Minibinder mutants against a Micrococcaceae STAS/SEC14 domain-containing protein

Target sequence: MTAAARETGRPVPEFPGESGERQTCEGGIQVWLEAPGVMRVKLPELAEVAGRHAAAAADLVRTLSKGQTFPLLLDLTRVKSVSRQARSVYGHPTVVSAYALLGDGPVDRVLAHYFLGDSPEGLPAKFFESEADALHWLGTVCDEP

Starting binder, 71 residues: QKSEEEEEKKKELMNKIYDFKQEIAEELFEKYGVEDFDEDEEDEDEADEYYDQVFELFDKFDKIIAEILSQ

Structure prediction before any mutation:
């Protein structure tokens, strides 16, 4: 163990150096852990996300995280709807350090706002229209307490 | 083949409705000056109410369209 493992602020996730393969769960939701350490979740366009779909995705996130905590990028571009039950699953993260929601334009922003209404207090969460901006922001909030 | 054509027409219509909603929401957002939501927004309660109202408006619009398409 080196002094780098004792750095103040945030633990550095241990990562094998390559992104994992995208896995698809019920509802067509794709989940994968992307190098250097971002959990990715992509909802299908025009999807109507039910509670069972969100639950399956959450189980997969938990499995892929392997007990570590990662920032999460949720791509909800052009999603039709997210049920109340699916939203409540979002509100109980144990392996997520921050949420970036990615969409394209104001309709997605309105849905993201509604989706974030039940987010756990104290976790950073923000909407973006640029993947690069989202990833940059996730890096800054996870590096700084 | 017939089912695929019906599904593609519905998907095309849904995409057009989505794009229309984008135009409407963009004009409303600019007119009311609501900034992006995040934890640092000073007027989060007003922004929340605005987004909730727009969401309810679009939900009502979707229900009307769905009712028309079911006839």
């Amino acid at each position: 163990m080196t002094a780098a493992a004792r750095e103040t602020g945030r633990p550095v996730p241990e990562f094998p150096g390559e992104s994992g393969e995208r896995q698809t769960c019920e509802g067509g939701i794709q989940v994968w852990l992307e190098a250097p350490g971002v959990m990715r979740v992509k909802l299908p366009e025009l999807a109507e996300v039910a509670g069972r779909h969100a639950a399956a995705a959450a189980d997969l996130v938990r499995t892929l995280s392997k007990g570590q905590t990662f920032p999460l990028l949720l791509d909800l571009t052009r999603v039709k709807s997210v049920s109340r039950q699916a939203r409540s699953v979002y509100g109980h993260p144990t392996v997520v350090s921050a949420y970036a929601l990615l969409g394209d334009g104001p309709v997605d922003r309105v849905l993201a706002h509604y989706f974030l209404g039940d987010s756990p207090e104290g976790l950073p969460a923000k909407f973006f229209e640029s993947e690069a901006d989202a990833l940059h922001w996730l890096g800054t909030v996870c590096d700084e307490p | 083949q017939k089912s695929e054509e019906e599904e593609e027409k519905k998907k095309e219509l849904m995409n057009k409705i989505y794009d229309f909603k984008q135009e409407i929401a963009e004009e409303l957002f600019e007119k009311y000056g609501v900034e992006d939501f995040d934890e640092d927004e000073e007027d989060e309660d007003e922004a929340d109410e605005y987004y909730d109202q727009v969401f309810e408006l679009f939900d009502k619009f979707d229900k009307i369209i769905a009712e028309i398409l079911s006839q």

The site centred on a target helix carrying Pro106, Val107, Val110, Leu111, His113 and Tyr114, a largely nonpolar surface bordered by Asp108 and Arg109. Helix 1 of the starting binder lay against one end of this helix and reached the target's Leu46, Arg78, Lys80 and Asp104. Binder helix 2, joined to helix 1 by an acidic loop, covered the stretch from target Arg109 to Tyr114. All structures and binding effects described here, however plausible, were computed and not measured. Each mutant was compared with the parent sequence, meaning the best design at that point.

1. Phe37His/Ala47Leu changed a binder loop residue with no lasting target contact and a helix 2 residue that grazed target His113. With these edits, predicted affinity stayed about where it was, and the parent sequence was kept. His37 found no steady partner and Leu47 still only grazed His113, so the extra nonpolar bulk probably buried little.

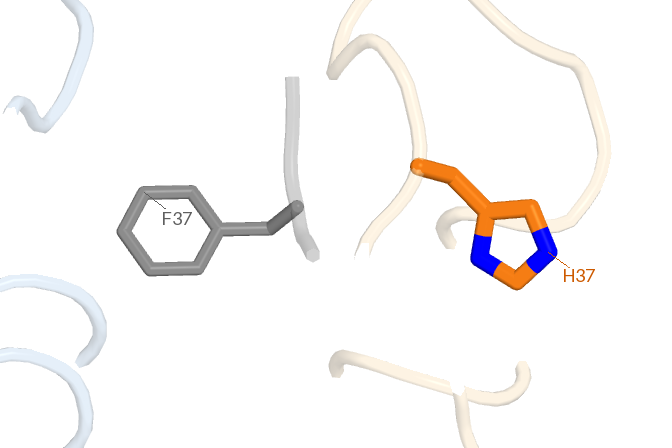
Phe37His, with the old binder laid onto the new pose and no target residue near enough to draw; close-ups show old side chains in gray, new ones in orange and target residues in blue. Each close-up shows one of several predicted models, with close polar atoms joined by dashes; the text counts only contacts that most of the models share.

2. Glu26Arg/Phe37Leu reversed the charge of a helix 1 residue resting on target Pro106 and again replaced the loop phenylalanine. The prediction: no real change in binding, so neither edit was kept. Arg26 only brushed Pro106 and Leu37 stayed unengaged, while binder Phe29 settled against target Val110. The loss and gain may have offset each other.

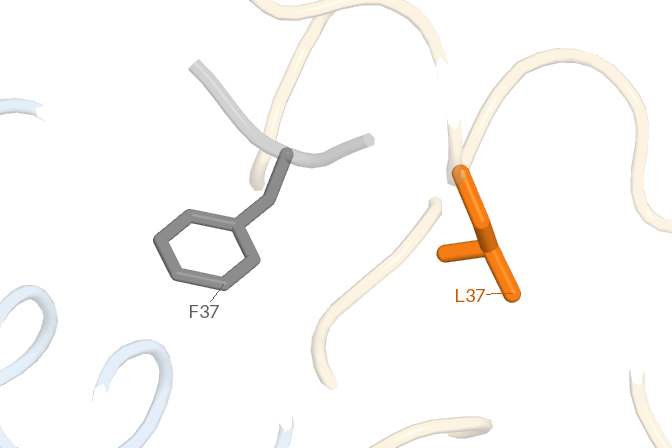
Phe37Leu, with the old binder laid onto the new pose and no target residue in drawing range.

3. Met14Ser/Lys21Met/Asp48Asn involved both binder helices. In helix 1, Met14 lay against target Leu46 and Lys80, and Lys21 skimmed Val107; in helix 2, Asp48 hydrogen-bonded to target His113. Binding-wise, the mutant was predicted to be severely impaired, and it was dropped. It could not be placed reliably on the target. Serine's inability to supply methionine's nonpolar packing was one possible cause, but the edits were not separated.

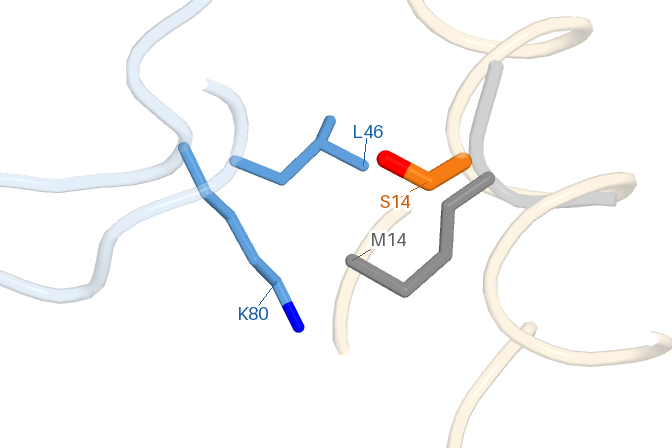
Met14Ser beside target Leu46 and Lys80, with the mutant laid onto the earlier pose.

4. Glu39Thr removed a charge from the binder loop, where the glutamate just reached target Ala125. With this edit, computed affinity held roughly level, and the parent sequence stood. Thr39 had no persistent contact, and binder Phe29 again met target Val110. The glutamate's marginal contact was apparently worth little.

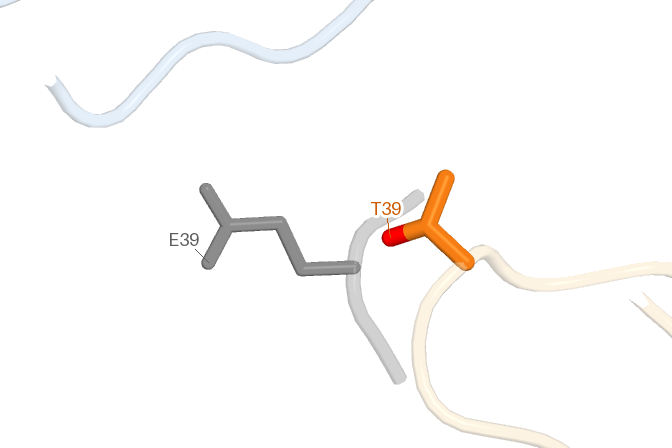
Glu39Thr, with the old binder laid onto the new pose and no target residue close enough to show.

5. Gln22Met/Phe37Tyr/Asp52Tyr replaced a helix 1 glutamine that hydrogen-bonded to the target's Asp104 backbone and leaned on Pro106 and Val107. It also changed the unengaged loop phenylalanine and a helix 2 aspartate at the edge of target Tyr114. The modelled result: a worse binder, not carried forward. Its placement was uncertain, leaving no new contacts to interpret. Methionine may have fitted poorly beside the polar backbone, though either tyrosine could also have been responsible.

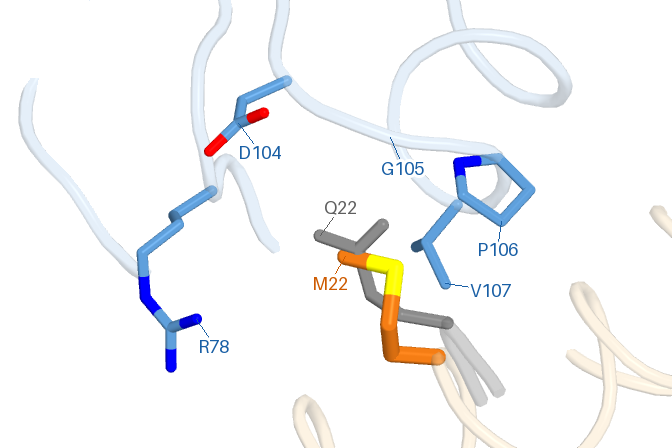
Gln22Met with target Arg78, Asp104, Gly105, Pro106 and Val107.

6. Met14Leu changed only the helix 1 residue lying against target Leu46 and Lys80. In predicted binding this mutant was impaired, and methionine was retained. No dependable pose emerged. Since leucine is also nonpolar, the position probably benefited from methionine's reach and flexibility, which the serine in mutant 3 also lacked.

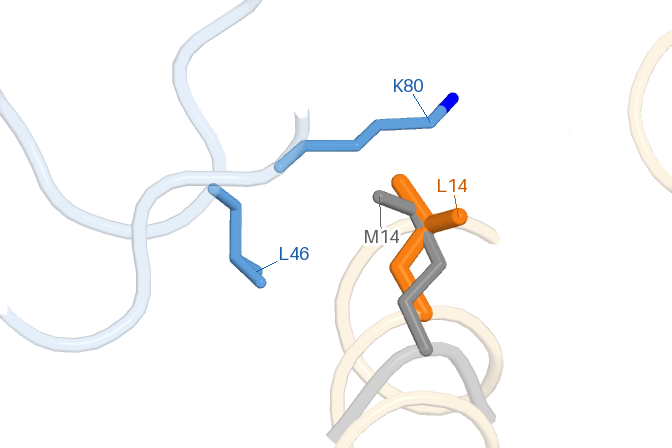
Met14Leu with target Leu46 and Lys80.

7. Asp19Val/Asp38Glu/Phe58Val altered a helix 1 aspartate salt-bridged to target Arg78, a loop aspartate with no regular partner, and a helix 2 phenylalanine lightly touching target Val107. With these edits, expected affinity fell sharply, and the mutant was discarded. Its binding mode was unresolved. Valine could not have kept the salt bridge, and placing β-branched residues in both helices may have weakened the binder's fold.

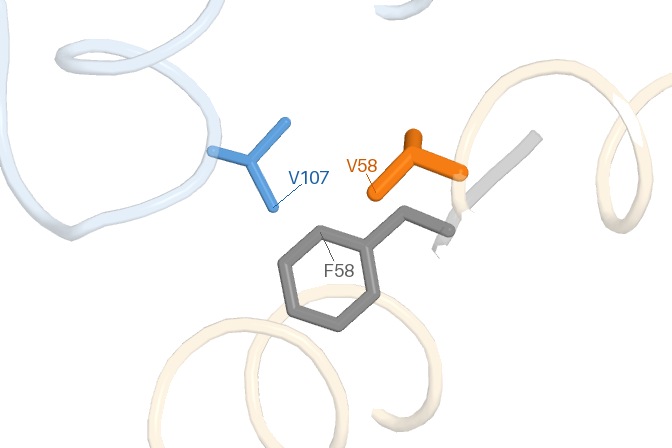
Phe58Val with target Val107.

8. Asp38Glu/Tyr51Phe lengthened the same loop aspartate and removed the hydroxyl from a helix 2 ring seated on target Arg109, Val110 and His113. The prediction: essentially unchanged binding, with the parent sequence retained. Glu38 reached target Lys126, and Phe51 kept the tyrosine's partners. This suggested that the ring did the packing and the hydroxyl was dispensable.

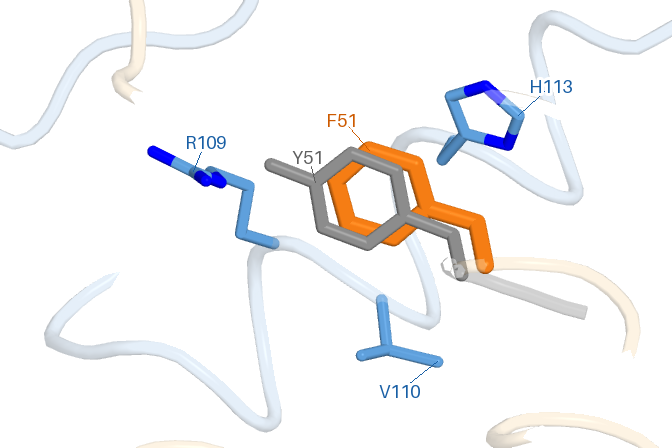
Tyr51Phe with target Arg109, Val110 and His113.

9. Ala25Gln put a longer, polar side chain where helix 1 met target Pro106. Binding-wise, the mutant was computed to be greatly impaired, and alanine stayed. No trustworthy pose was found. Alanine's methyl group probably allowed a close approach to the target helix, leaving neither room for glutamine nor partners for its amide.

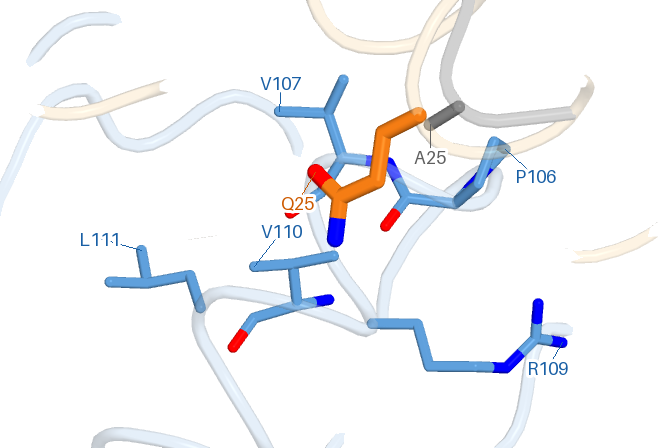
Ala25Gln among target Pro106, Val107, Arg109, Val110 and Leu111, with the mutant laid onto the earlier pose.

10. Val34Leu enlarged a binder loop residue that had no sustained contact with the target. With this edit, predicted affinity rose, and the mutant became the parent sequence. Leu34 made no steady contact either. Elsewhere, the backbone of binder Asn15 gained a hydrogen bond to target Arg78, and binder Met14 lost its packing against target Lys80. The benefit was presumably indirect, perhaps through the shape of the loop.

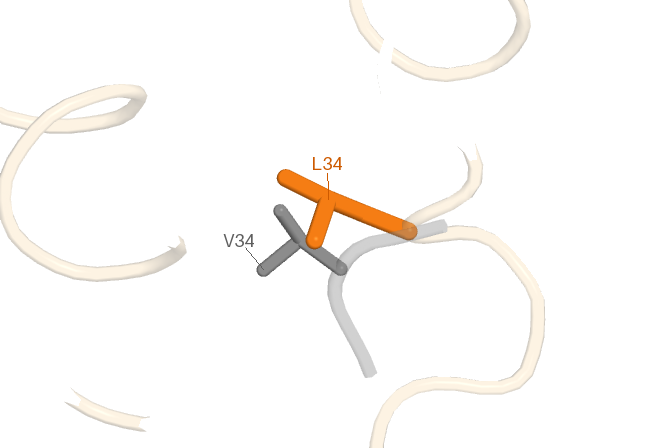
Val34Leu, with no target residue near enough to draw.

11. Asn15Trp/Tyr51Phe/Asp62Ile replaced the helix 1 asparagine hydrogen-bonded to target Arg78, the tyrosine on target Arg109, Val110 and His113, and a helix 2 aspartate grazing target Lys80. The computed result: a much worse binder, which was set aside. Its contacts could not be assigned. Because Tyr51Phe had been tolerated in mutant 8, suspicion fell on the bulky tryptophan or the nonpolar isoleucine, each introduced beside a charged target residue.

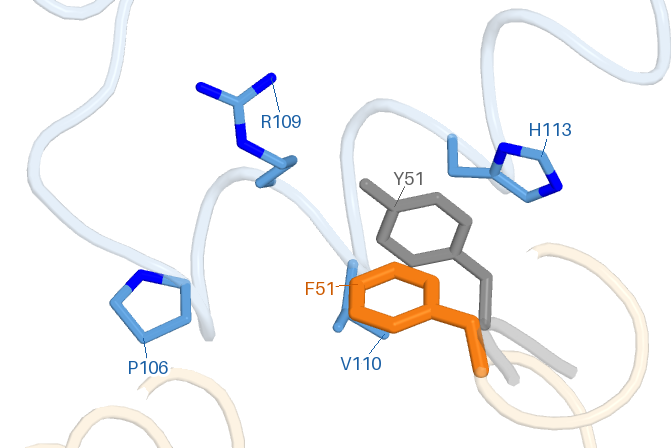
Tyr51Phe near target Pro106, Arg109, Val110 and His113, with the mutant laid onto the earlier pose.

12. Gln22Asp/Phe58His changed two binder residues near target Val107. Gln22 hydrogen-bonded to the target backbone at Asp104 and Val107 and lay along Gly105 to Val107, whereas Phe58 made only glancing contact. Predicted binding was heavily impaired, and both edits were rejected. There was no reliable pose. Aspartate may have been repelled by backbone carbonyls and nearby target acids, or histidine may have disturbed nonpolar packing around position 58.

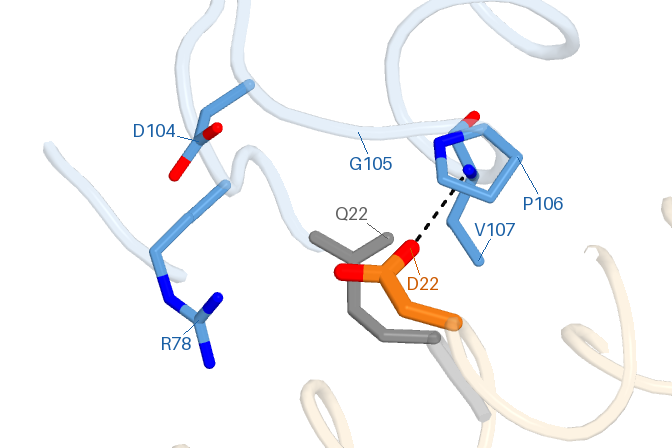
Gln22Asp with target Arg78 and Asp104 through Val107.

13. Gln22Ala cut the same hydrogen-bonding glutamine back to a methyl group. With this edit, modelled affinity remained about the same, and the parent sequence was kept. Ala22 rested on target Pro106 without the hydrogen bonds. Those bonds therefore seemed to bring little net benefit, perhaps because they merely replaced bonds to water.

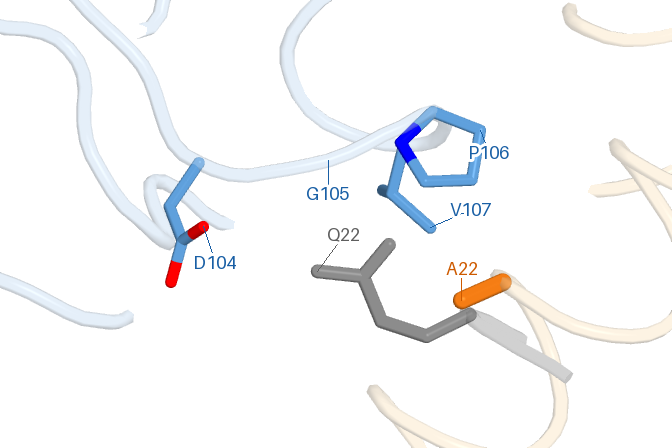
Gln22Ala with target Asp104, Gly105, Pro106 and Val107.

14. Asp40Thr/Val54Ile neutralized a binder loop residue lacking a stable contact and enlarged a helix 2 residue sitting on target Val110. The prediction: a better binder, adopted as the parent sequence. Ile54 stayed on Val110, Thr40 remained unengaged, and the backbone bond from binder Asn15 to target Arg78 disappeared. Fuller nonpolar packing or less charge crowding in the acidic loop could each have contributed.

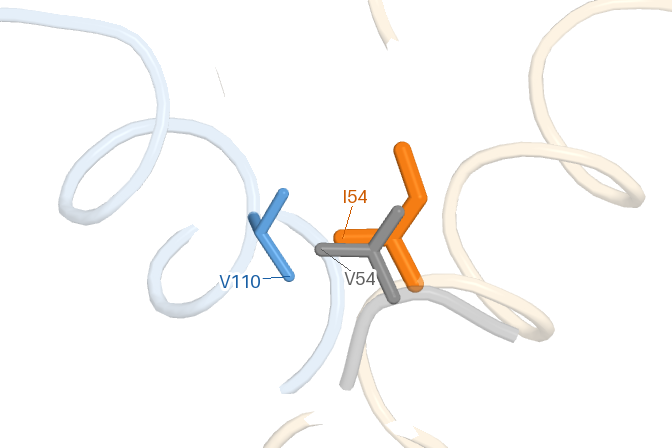
Val54Ile with target Val110.

15. Tyr51Phe/Asp62Asn edited helix 2 at the ring on target Arg109, Val110 and His113 and at the aspartate just reaching target Lys80. Binding-wise, the mutant was predicted to be improved, and both edits were carried forward. Phe51 kept the same partners, while Asn62 lay against Lys80 and hydrogen-bonded to its backbone. An amide can donate a hydrogen bond where a carboxylate cannot, which offered a plausible explanation, although Asp62Asn was never tested alone.

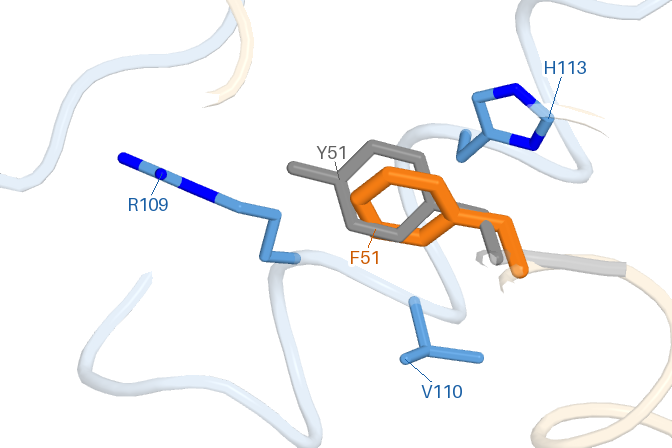
Tyr51Phe beside target Arg109, Val110 and His113.

16. Gln22Ala/Asp38Glu removed the binder glutamine bonded to the target backbone at Asp104 and Val107, and extended a loop aspartate that now brushed target Lys126. With this pair, expected affinity hardly moved, and neither edit was adopted. Ala22 only skimmed target Pro106 and Val107, and Glu38 just reached target Arg109. As in mutant 13, the glutamine's bonds appeared expendable.

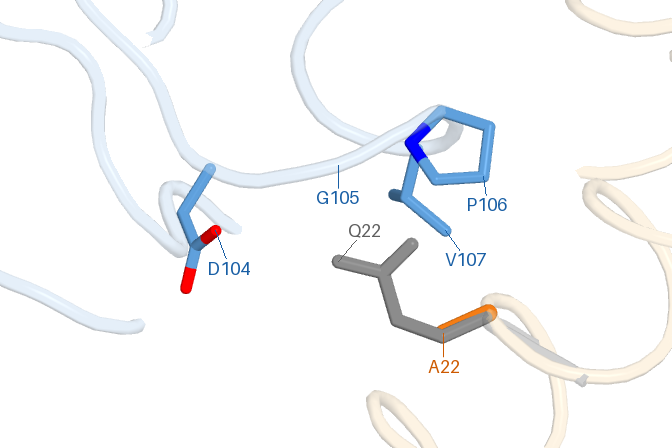
Gln22Ala beside target Asp104 through Val107.

17. Lys21Met/Phe37Ile/Glu41Pro changed a helix 1 lysine in faint contact with target Lys80 and Val107, the loop phenylalanine then grazing target Arg109, and a loop glutamate with no steady partner. The computed outcome: a better binder, which became the parent sequence. The pose shifted, and Met21 packed against target Val107. Ile37 nestled among target Leu101, His113, Leu116, Lys126 and Phe127, with a backbone hydrogen bond to His113. Binder Ala25 gained target Val107 and Val110, and binder Asp36 met target Lys126. In exchange, binder Asn15 and Tyr18 released target Arg78, and Tyr18 lost its bond to target Asp108. New nonpolar burial, perhaps helped by proline stiffening the loop, probably outweighed those losses, but no single edit could be credited.

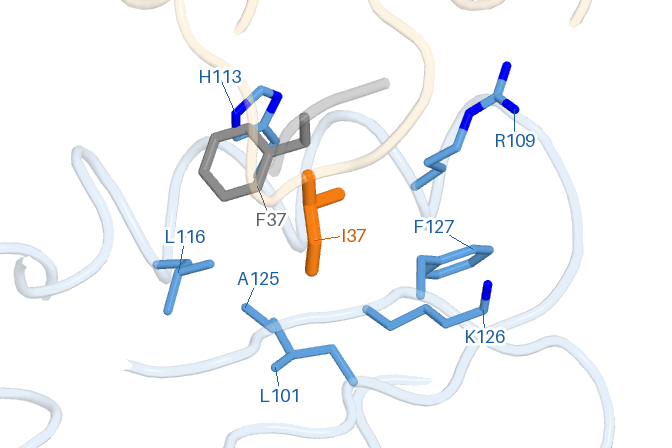
Phe37Ile with target Leu101, Arg109, His113, Leu116, Ala125, Lys126 and Phe127, the old binder laid onto the new pose.

Mutant 17 was the best design overall, with a confidently modelled interface and far better predicted binding than the start. It carried Lys21Met/Val34Leu/Phe37Ile/Asp40Thr/Glu41Pro/Tyr51Phe/Val54Ile/Asp62Asn.

Final sequence: QKSEEEEEKKKELMNKIYDFMQEIAEELFEKYGLEDIDETPEDEDEADEYFDQIFELFDKFNKIIAEILSQ

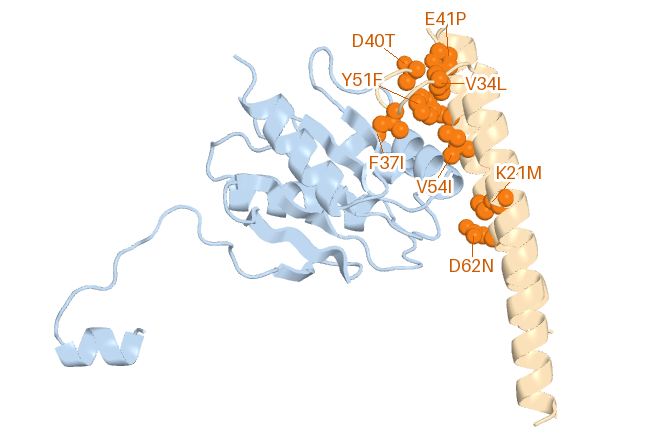
The whole final complex, with the target pale blue, the binder pale orange and side chains that differ from the start as orange spheres.

The predictions favored nonpolar coverage of the target helix by both binder helices. On helix 1, this meant Tyr18 and Met21 against target Val107, and a small residue at 25 against target Pro106, Val107 and Val110. On helix 2, it meant aromatic rings at 51, 55 and 58 and isoleucine at 54, together covering target Val107, Val110, Leu111, His113 and Tyr114. In the loop, Ile37 reached between the target's helix and strands, though this was seen only alongside other edits, and leucine there had found no contact in an earlier background.

Around this core, the favored design used polar partners: binder Asn62 for the target's Lys80 backbone, binder Asp52 for target Arg84, binder Tyr50 for target His113, and binder Thr40 for target Asp118. Binder position 22 accepted glutamine or alanine, and position 51 needed no hydroxyl.

The predictions argued most clearly against glutamine at binder position 25 and, in the starting pose, leucine in place of Met14. Methionine or aspartate at 22, replacements for Phe58, and nonpolar residues at 15, 19 or 62 were also suspect, but were seen only in combined edits.